# Swapping side chains on a nanobody against an anti-sigma factor antagonist

The target is an anti-sigma factor antagonist from Streptomyces.

Target sequence: MSPLKITVRGAATGPVVEISGDLDYSSATELRETLPTLALRPGGRLVLDLARMTFCDSSGITALIAARNHALDAGADMALAAVPAHTLRILHIVGLDQIFPLLPSSDSDSGSENAALS

Starting nanobody, numbered sequentially along the chain: DVQLVESGGGLVQAGGSLGLSCAASGTITNVLKMGWYRQAPGKQREMVATSLLDVLTNYADSAKGRFTISRDNAKNTVYLQMNSLKPEDTAVYYCNYLQLTRTYYIKDYWGQGTQVTVSS

All structures and outcomes here are computed predictions, with no experiment behind them.

## The CDR2 and CDR3 loops

The starting nanobody is the reference for the first variant, V55L+R102L. Its Val55, in CDR2, rests against target Ile65, while its Arg102, in CDR3, forms a salt bridge with target Asp22 and lies against Phe55. The pair is predicted to be severely damaging. No reliable binding pose emerges. Leucine cannot form the salt bridge, a plausible cause, though either swap could contribute.

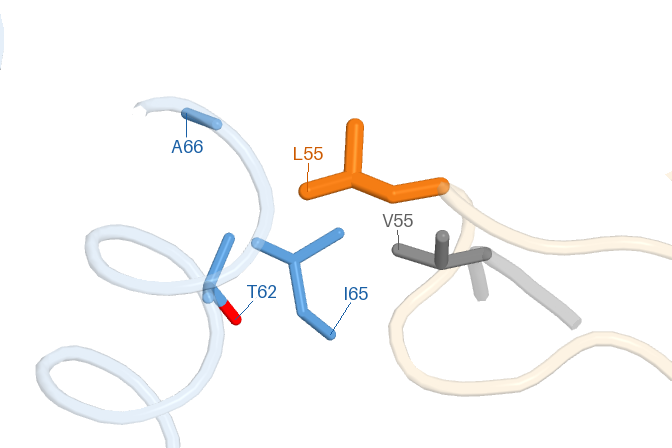
V55L near target Thr62, Ile65 and Ala66, with the old side chain gray, the new one orange and target residues blue. Only one of the repeated predictions is pictured each time, with dashes for its possible hydrogen bonds; the discussion ignores those that don't recur across predictions.

Y104G+K107P changes CDR3 alone. Binder Tyr104 touches target Phe55 and His86, hydrogen-bonds to the backbone of Cys56, and bonds through its own backbone to Arg89. Binder Lys107 has no lasting contact. The prediction is strongly damaging, with no settled pose. Glycine removes the ring and proline restricts the backbone, and either might disturb the loop.

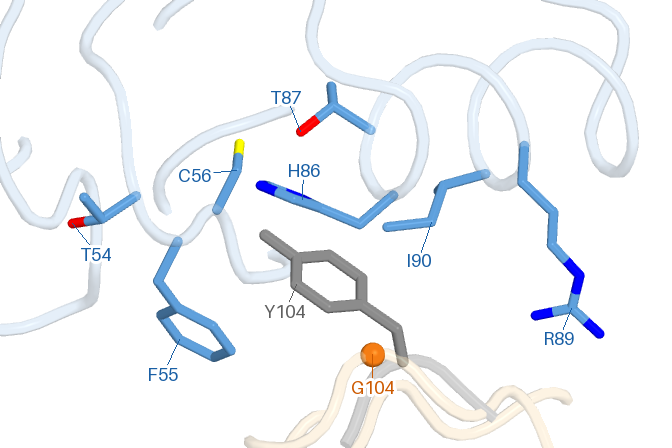
Y104G beside target Phe55, Cys56, His86 and Arg89.

In L56Y+I106V, the swaps replace Leu56, which only grazes target Leu96, and Ile106, which sits against target Ile90 and Ile93. This variant is predicted to be advantageous and becomes the reference. The new Tyr56 spans target Ile65, Leu96 and Ile99, while Val106 keeps only Ile93 and binder Val55 eases away from Ile65. The larger ring probably covers enough hydrophobic surface to outweigh those losses, although neither swap is tested alone.

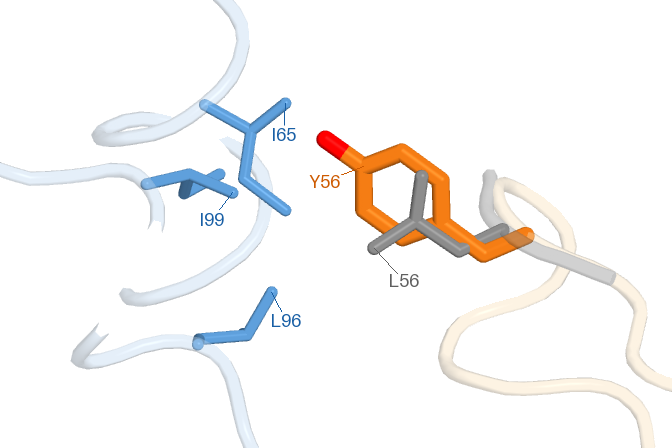
L56Y with target Ile65, Leu96 and Ile99.

## Around binder Leu52 and CDR1

L52Y+R102K alters Leu52, which nestles against target Val94 and Leu96, and Arg102, the partner of target Asp22 and Phe55. It is predicted to be very damaging, and the nanobody cannot be placed with confidence. Tyrosine may be too bulky here, and lysine, despite its charge, may not reproduce arginine's reach and geometry.

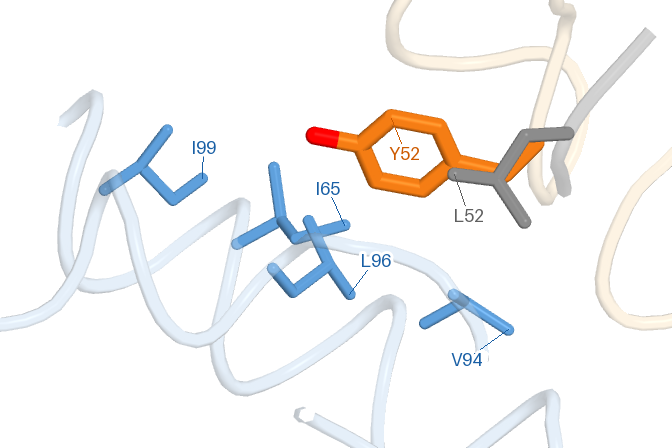
L52Y among target Ile65, Val94, Leu96 and Ile99.

N30K+L52G changes the same leucine along with Asn30 in CDR1, which touches target Asp57 and hydrogen-bonds to both the side chain and backbone of Ser58. The computed effect is heavily damaging. With no dependable pose, the reason is a guess: glycine gives up hydrophobic contact, and lysine is a poor mimic of a short amide.

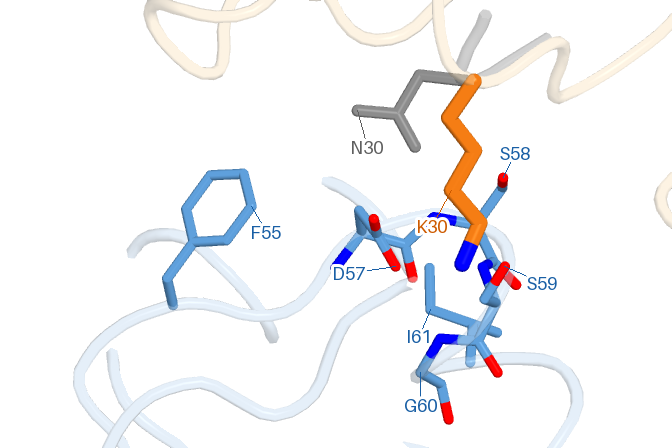
N30K, overlaid on the reference pose, near target Asp57 and Ser58.

## Beside the contact residues

D54G+T101I replaces binder Asp54 and Thr101, neither of which touches the target consistently. The combination is predicted to be advantageous, so both swaps join L56Y+I106V in the reference. Gly54 and Ile101 make no steady contact either, so the contacts do not explain the gain. An effect on loop shape is one possibility.

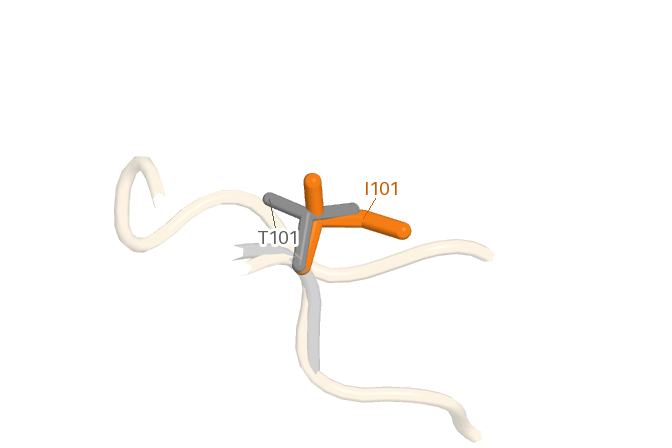
T101I, with no target residue near enough to draw.

## Facing target Phe55 and His86

V31N+Y104L pairs a swap at Val31, which has no stable target partner, with one at Tyr104, which meets target Phe55, Cys56, His86 and Arg89. The variant is predicted to be severely damaging and yields no convincing pose. Leucine is hydrophobic, but it lacks the flat ring and hydroxyl that seem to suit this partly polar site.

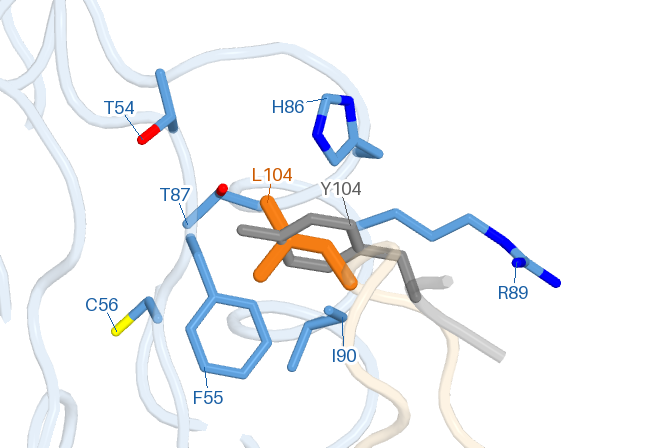
Y104L near target Phe55, Cys56 and His86.

V55T+Y104P replaces that tyrosine together with binder Val55, which now just brushes target Thr62 and Ile65. The predicted result is strongly damaging. Thr55 skims Ile65. Pro104 touches target His86 and Arg89 and keeps the backbone bond to Arg89, but loses Phe55 and Cys56.

Binder Thr103 picks up contacts with Cys56 and His86, yet Arg102 leaves target Asp22 and Phe55, and binder Leu53 loses target Ser58. CDR3 appears to shift at the expense of its salt bridge.

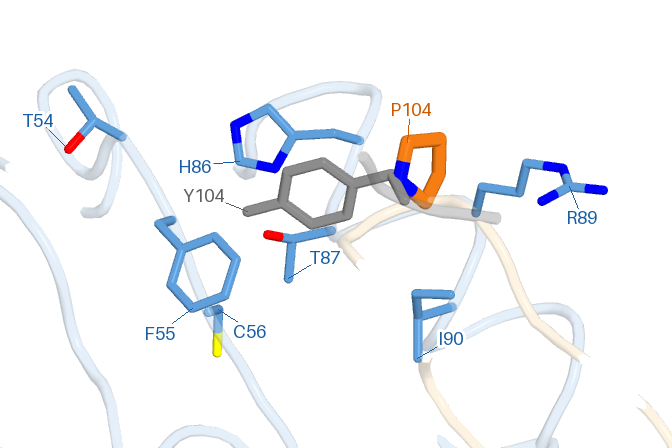
Y104P with target Phe55, Cys56, His86 and Arg89.

In L53M+Y104V, the tyrosine changes alongside Leu53, which leans on target Ser58 and Ile61. This is predicted to be highly damaging, leaving the pose uncertain. Valine is probably too short to cover the tyrosine's site, and flexible methionine may add a cost of its own.

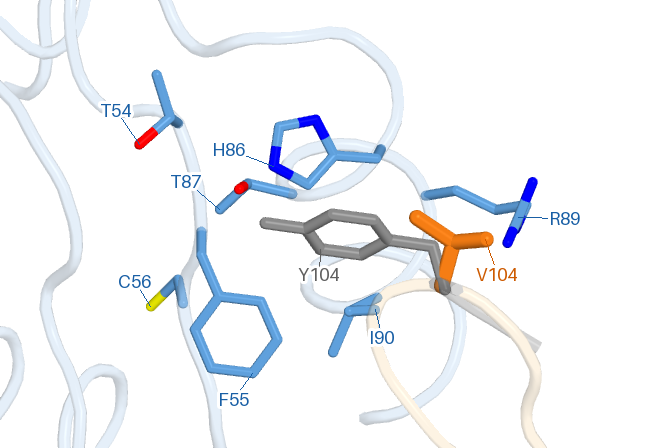
Y104V beside target Phe55, His86 and Arg89.

L52S+Y104H puts serine where Leu52 meets target Val94 and Leu96, and histidine where Tyr104 meets target Phe55 and His86 and bonds to Cys56 and Arg89. Together they are predicted to be very damaging. Ser52 keeps both neighbors and adds a hydrogen bond to the Val94 backbone, while His104 retains all but the Cys56 bond.

Elsewhere, binder Val55 regains target Ile65, Tyr56 reaches target Gly95, and Arg102 adds a salt bridge to target Asp24. However, Tyr56 loses Ile65 and Leu96, and binder Val106 loses target Ile93. The new polar contacts apparently cannot repay the lost hydrophobic packing and Cys56 bond.

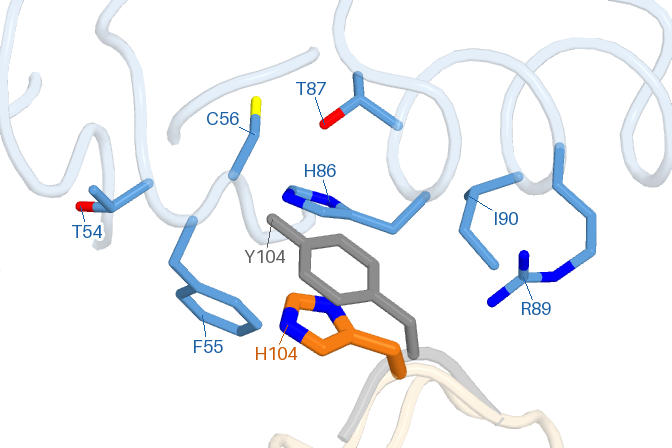
Y104H among target Phe55, Cys56, His86 and Arg89.

L53A+Y104H combines the same histidine with a shortening of Leu53, the neighbor of target Ser58 and Ile61. The prediction is again severely damaging, this time without a trustworthy pose. The shared histidine is a suspect, but both variants also remove a contacting leucine.

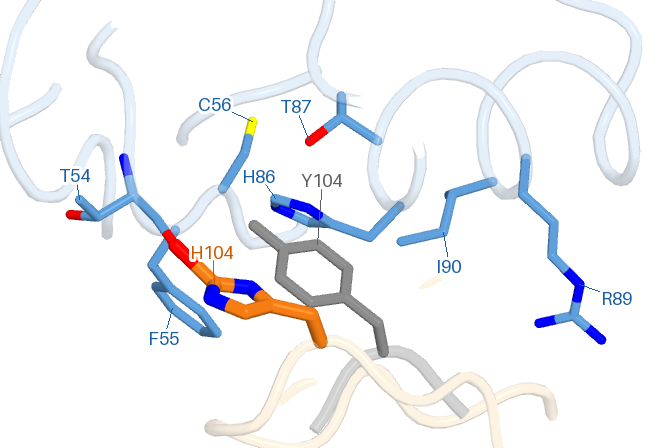
Y104H near target Phe55, Cys56 and His86.

## Along target Ile90, Val94 and Leu96

L32F+L100F enlarges two binder leucines: Leu32, against target Ser58 and Val94, and Leu100, against target Asp57 and Ile90. The pair is predicted to be strongly damaging. No clear pose results, perhaps because one or both rings crowd spaces that fit leucine.

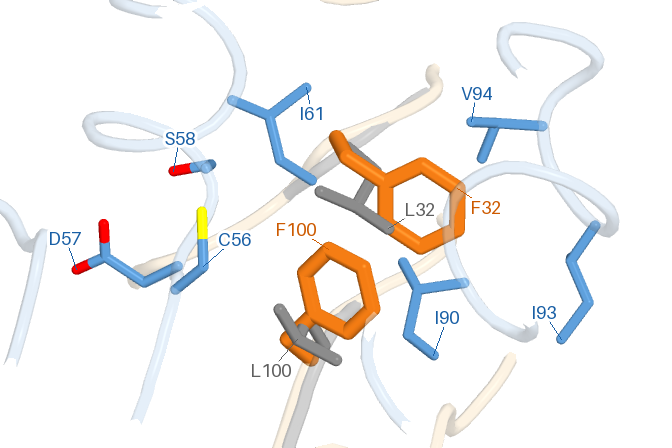
L32F+L100F, overlaid on the reference pose, with target Asp57, Ser58, Ile90 and Val94.

L32G+Y104E puts glycine at that Ser58 and Val94 contact, and glutamate where the tyrosine faces target Phe55 and His86. Its modelled effect is heavily damaging, and the complex is poorly defined. Glycine likely leaves a gap, while a charged carboxylate is an unlikely substitute for an aromatic ring.

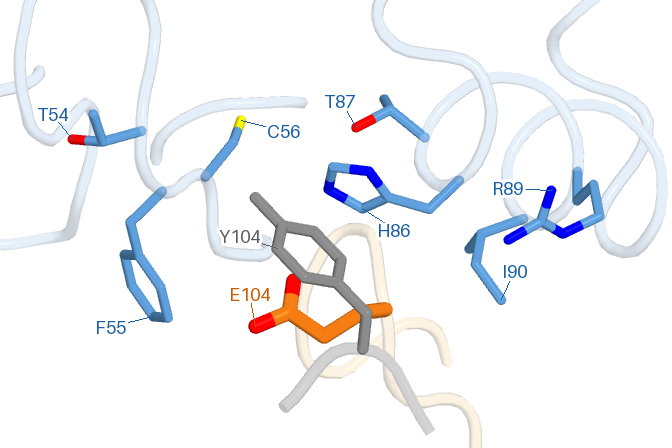
Y104E beside target Phe55, His86, Arg89 and Ile90.

L52Y+Y56W adds bulk in CDR2, where Leu52 touches target Val94 and Leu96, and Tyr56 covers target Ile65, Leu96 and Ile99. It is predicted to be very damaging, with no credible pose. Both variants carrying Tyr52 fare badly, which fits crowding there, but tryptophan's share is unknown.

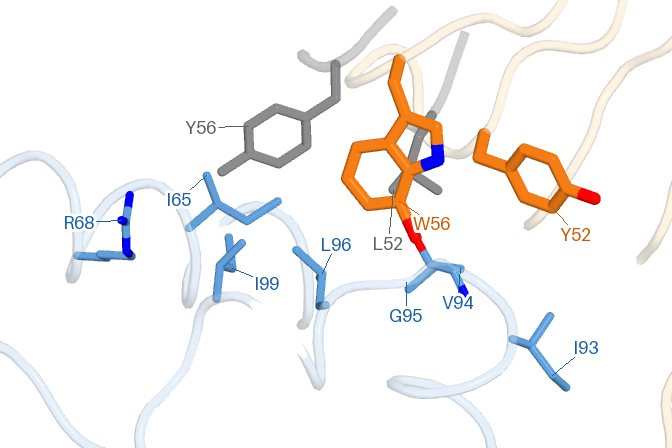
L52Y+Y56W with target Ile65, Val94, Leu96 and Ile99.

## The binder's tyrosines and salt bridge

Y56I+Y104N replaces the tyrosine over target Ile65, Leu96 and Ile99 and the one against target Phe55 and His86. The variant is predicted to be damaging, though less so than the others that change Tyr104. Ile56 makes only glancing contact with its patch, and Asn104 keeps just His86. Binder Val55 returns to Ile65, but Arg102 loses target Asp22 and Phe55. As with proline, this suggests that Tyr104 helps position the arginine. The contacts do not explain the milder penalty.

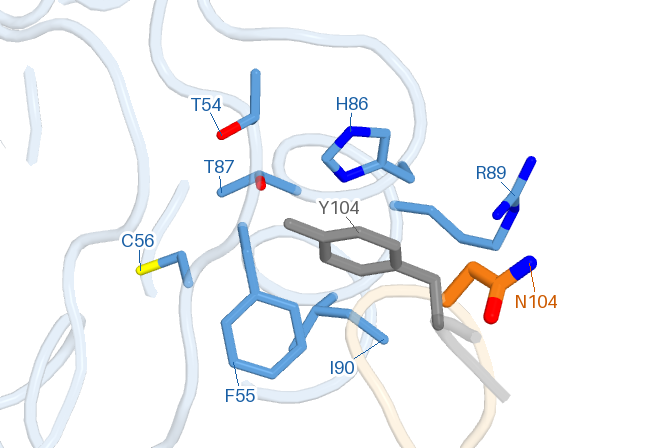
Y104N near target Phe55, Cys56, His86 and Arg89.

L100I+R102T changes Leu100, which lies on target Asp57 and Ile90, and Arg102, which engages target Asp22 and Phe55. The outcome is predicted to be severely damaging, and no firm pose is found. Threonine has neither arginine's charge nor its length, and isoleucine's branching near the backbone may also fit poorly.

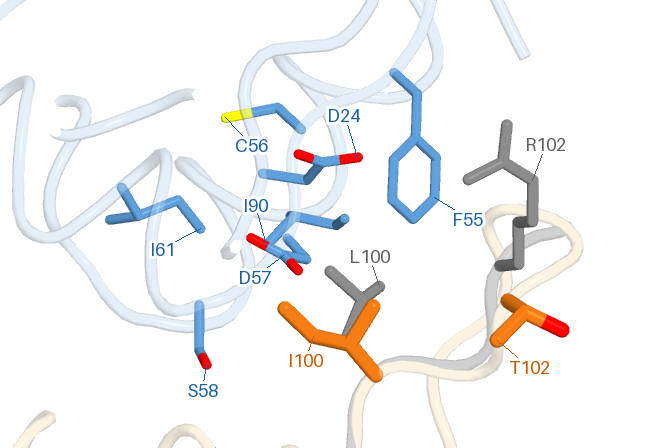
L100I+R102T with target Asp24, Phe55, Asp57 and Ile90.

## The whole interface

The best design carries D54G+L56Y+T101I+I106V. Its predicted interface is far better than the starting one, although confidence in it is moderate.

Final sequence: DVQLVESGGGLVQAGGSLGLSCAASGTITNVLKMGWYRQAPGKQREMVATSLLGVYTNYADSAKGRFTISRDNAKNTVYLQMNSLKPEDTAVYYCNYLQLIRTYYVKDYWGQGTQVTVSS

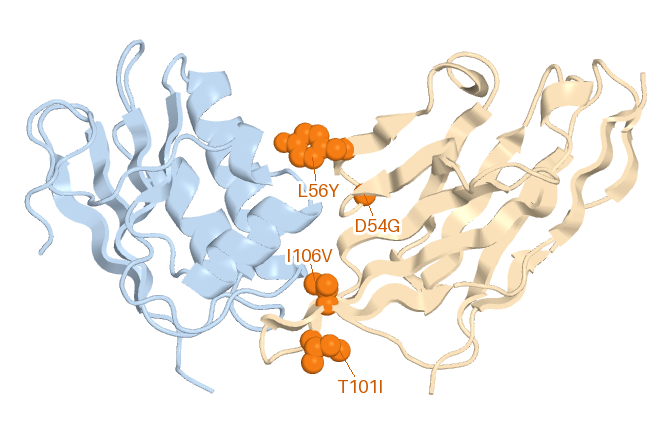
The final complex, with the target pale blue, the binder pale orange and side chains that differ from the start as orange spheres.

The predictions favor a binder that covers the target's hydrophobic helix surfaces with closely fitted side chains. That means leucines at binder positions 32, 52, 53 and 100, tyrosine at 56 over target Ile65, Leu96 and Ile99, and a compact hydrophobic residue such as valine at 106. Gly54 and Ile101 are favored as a pair, without steady contacts.

They also favor keeping the binder's polar anchors: the Asn30 amide on target Ser58, the long, positive Arg102 on target Asp22, and Tyr104, which combines aromatic packing on target Phe55 and His86 with hydrogen bonds to Cys56 and Arg89.

Because every swap comes with a partner, these preferences are inferences. Within that limit, the predictions argue against enlarging, shrinking or reshaping the contacting leucines, replacing Asn30, Arg102 or Tyr104, and trading hydrophobic coverage for extra polar contacts.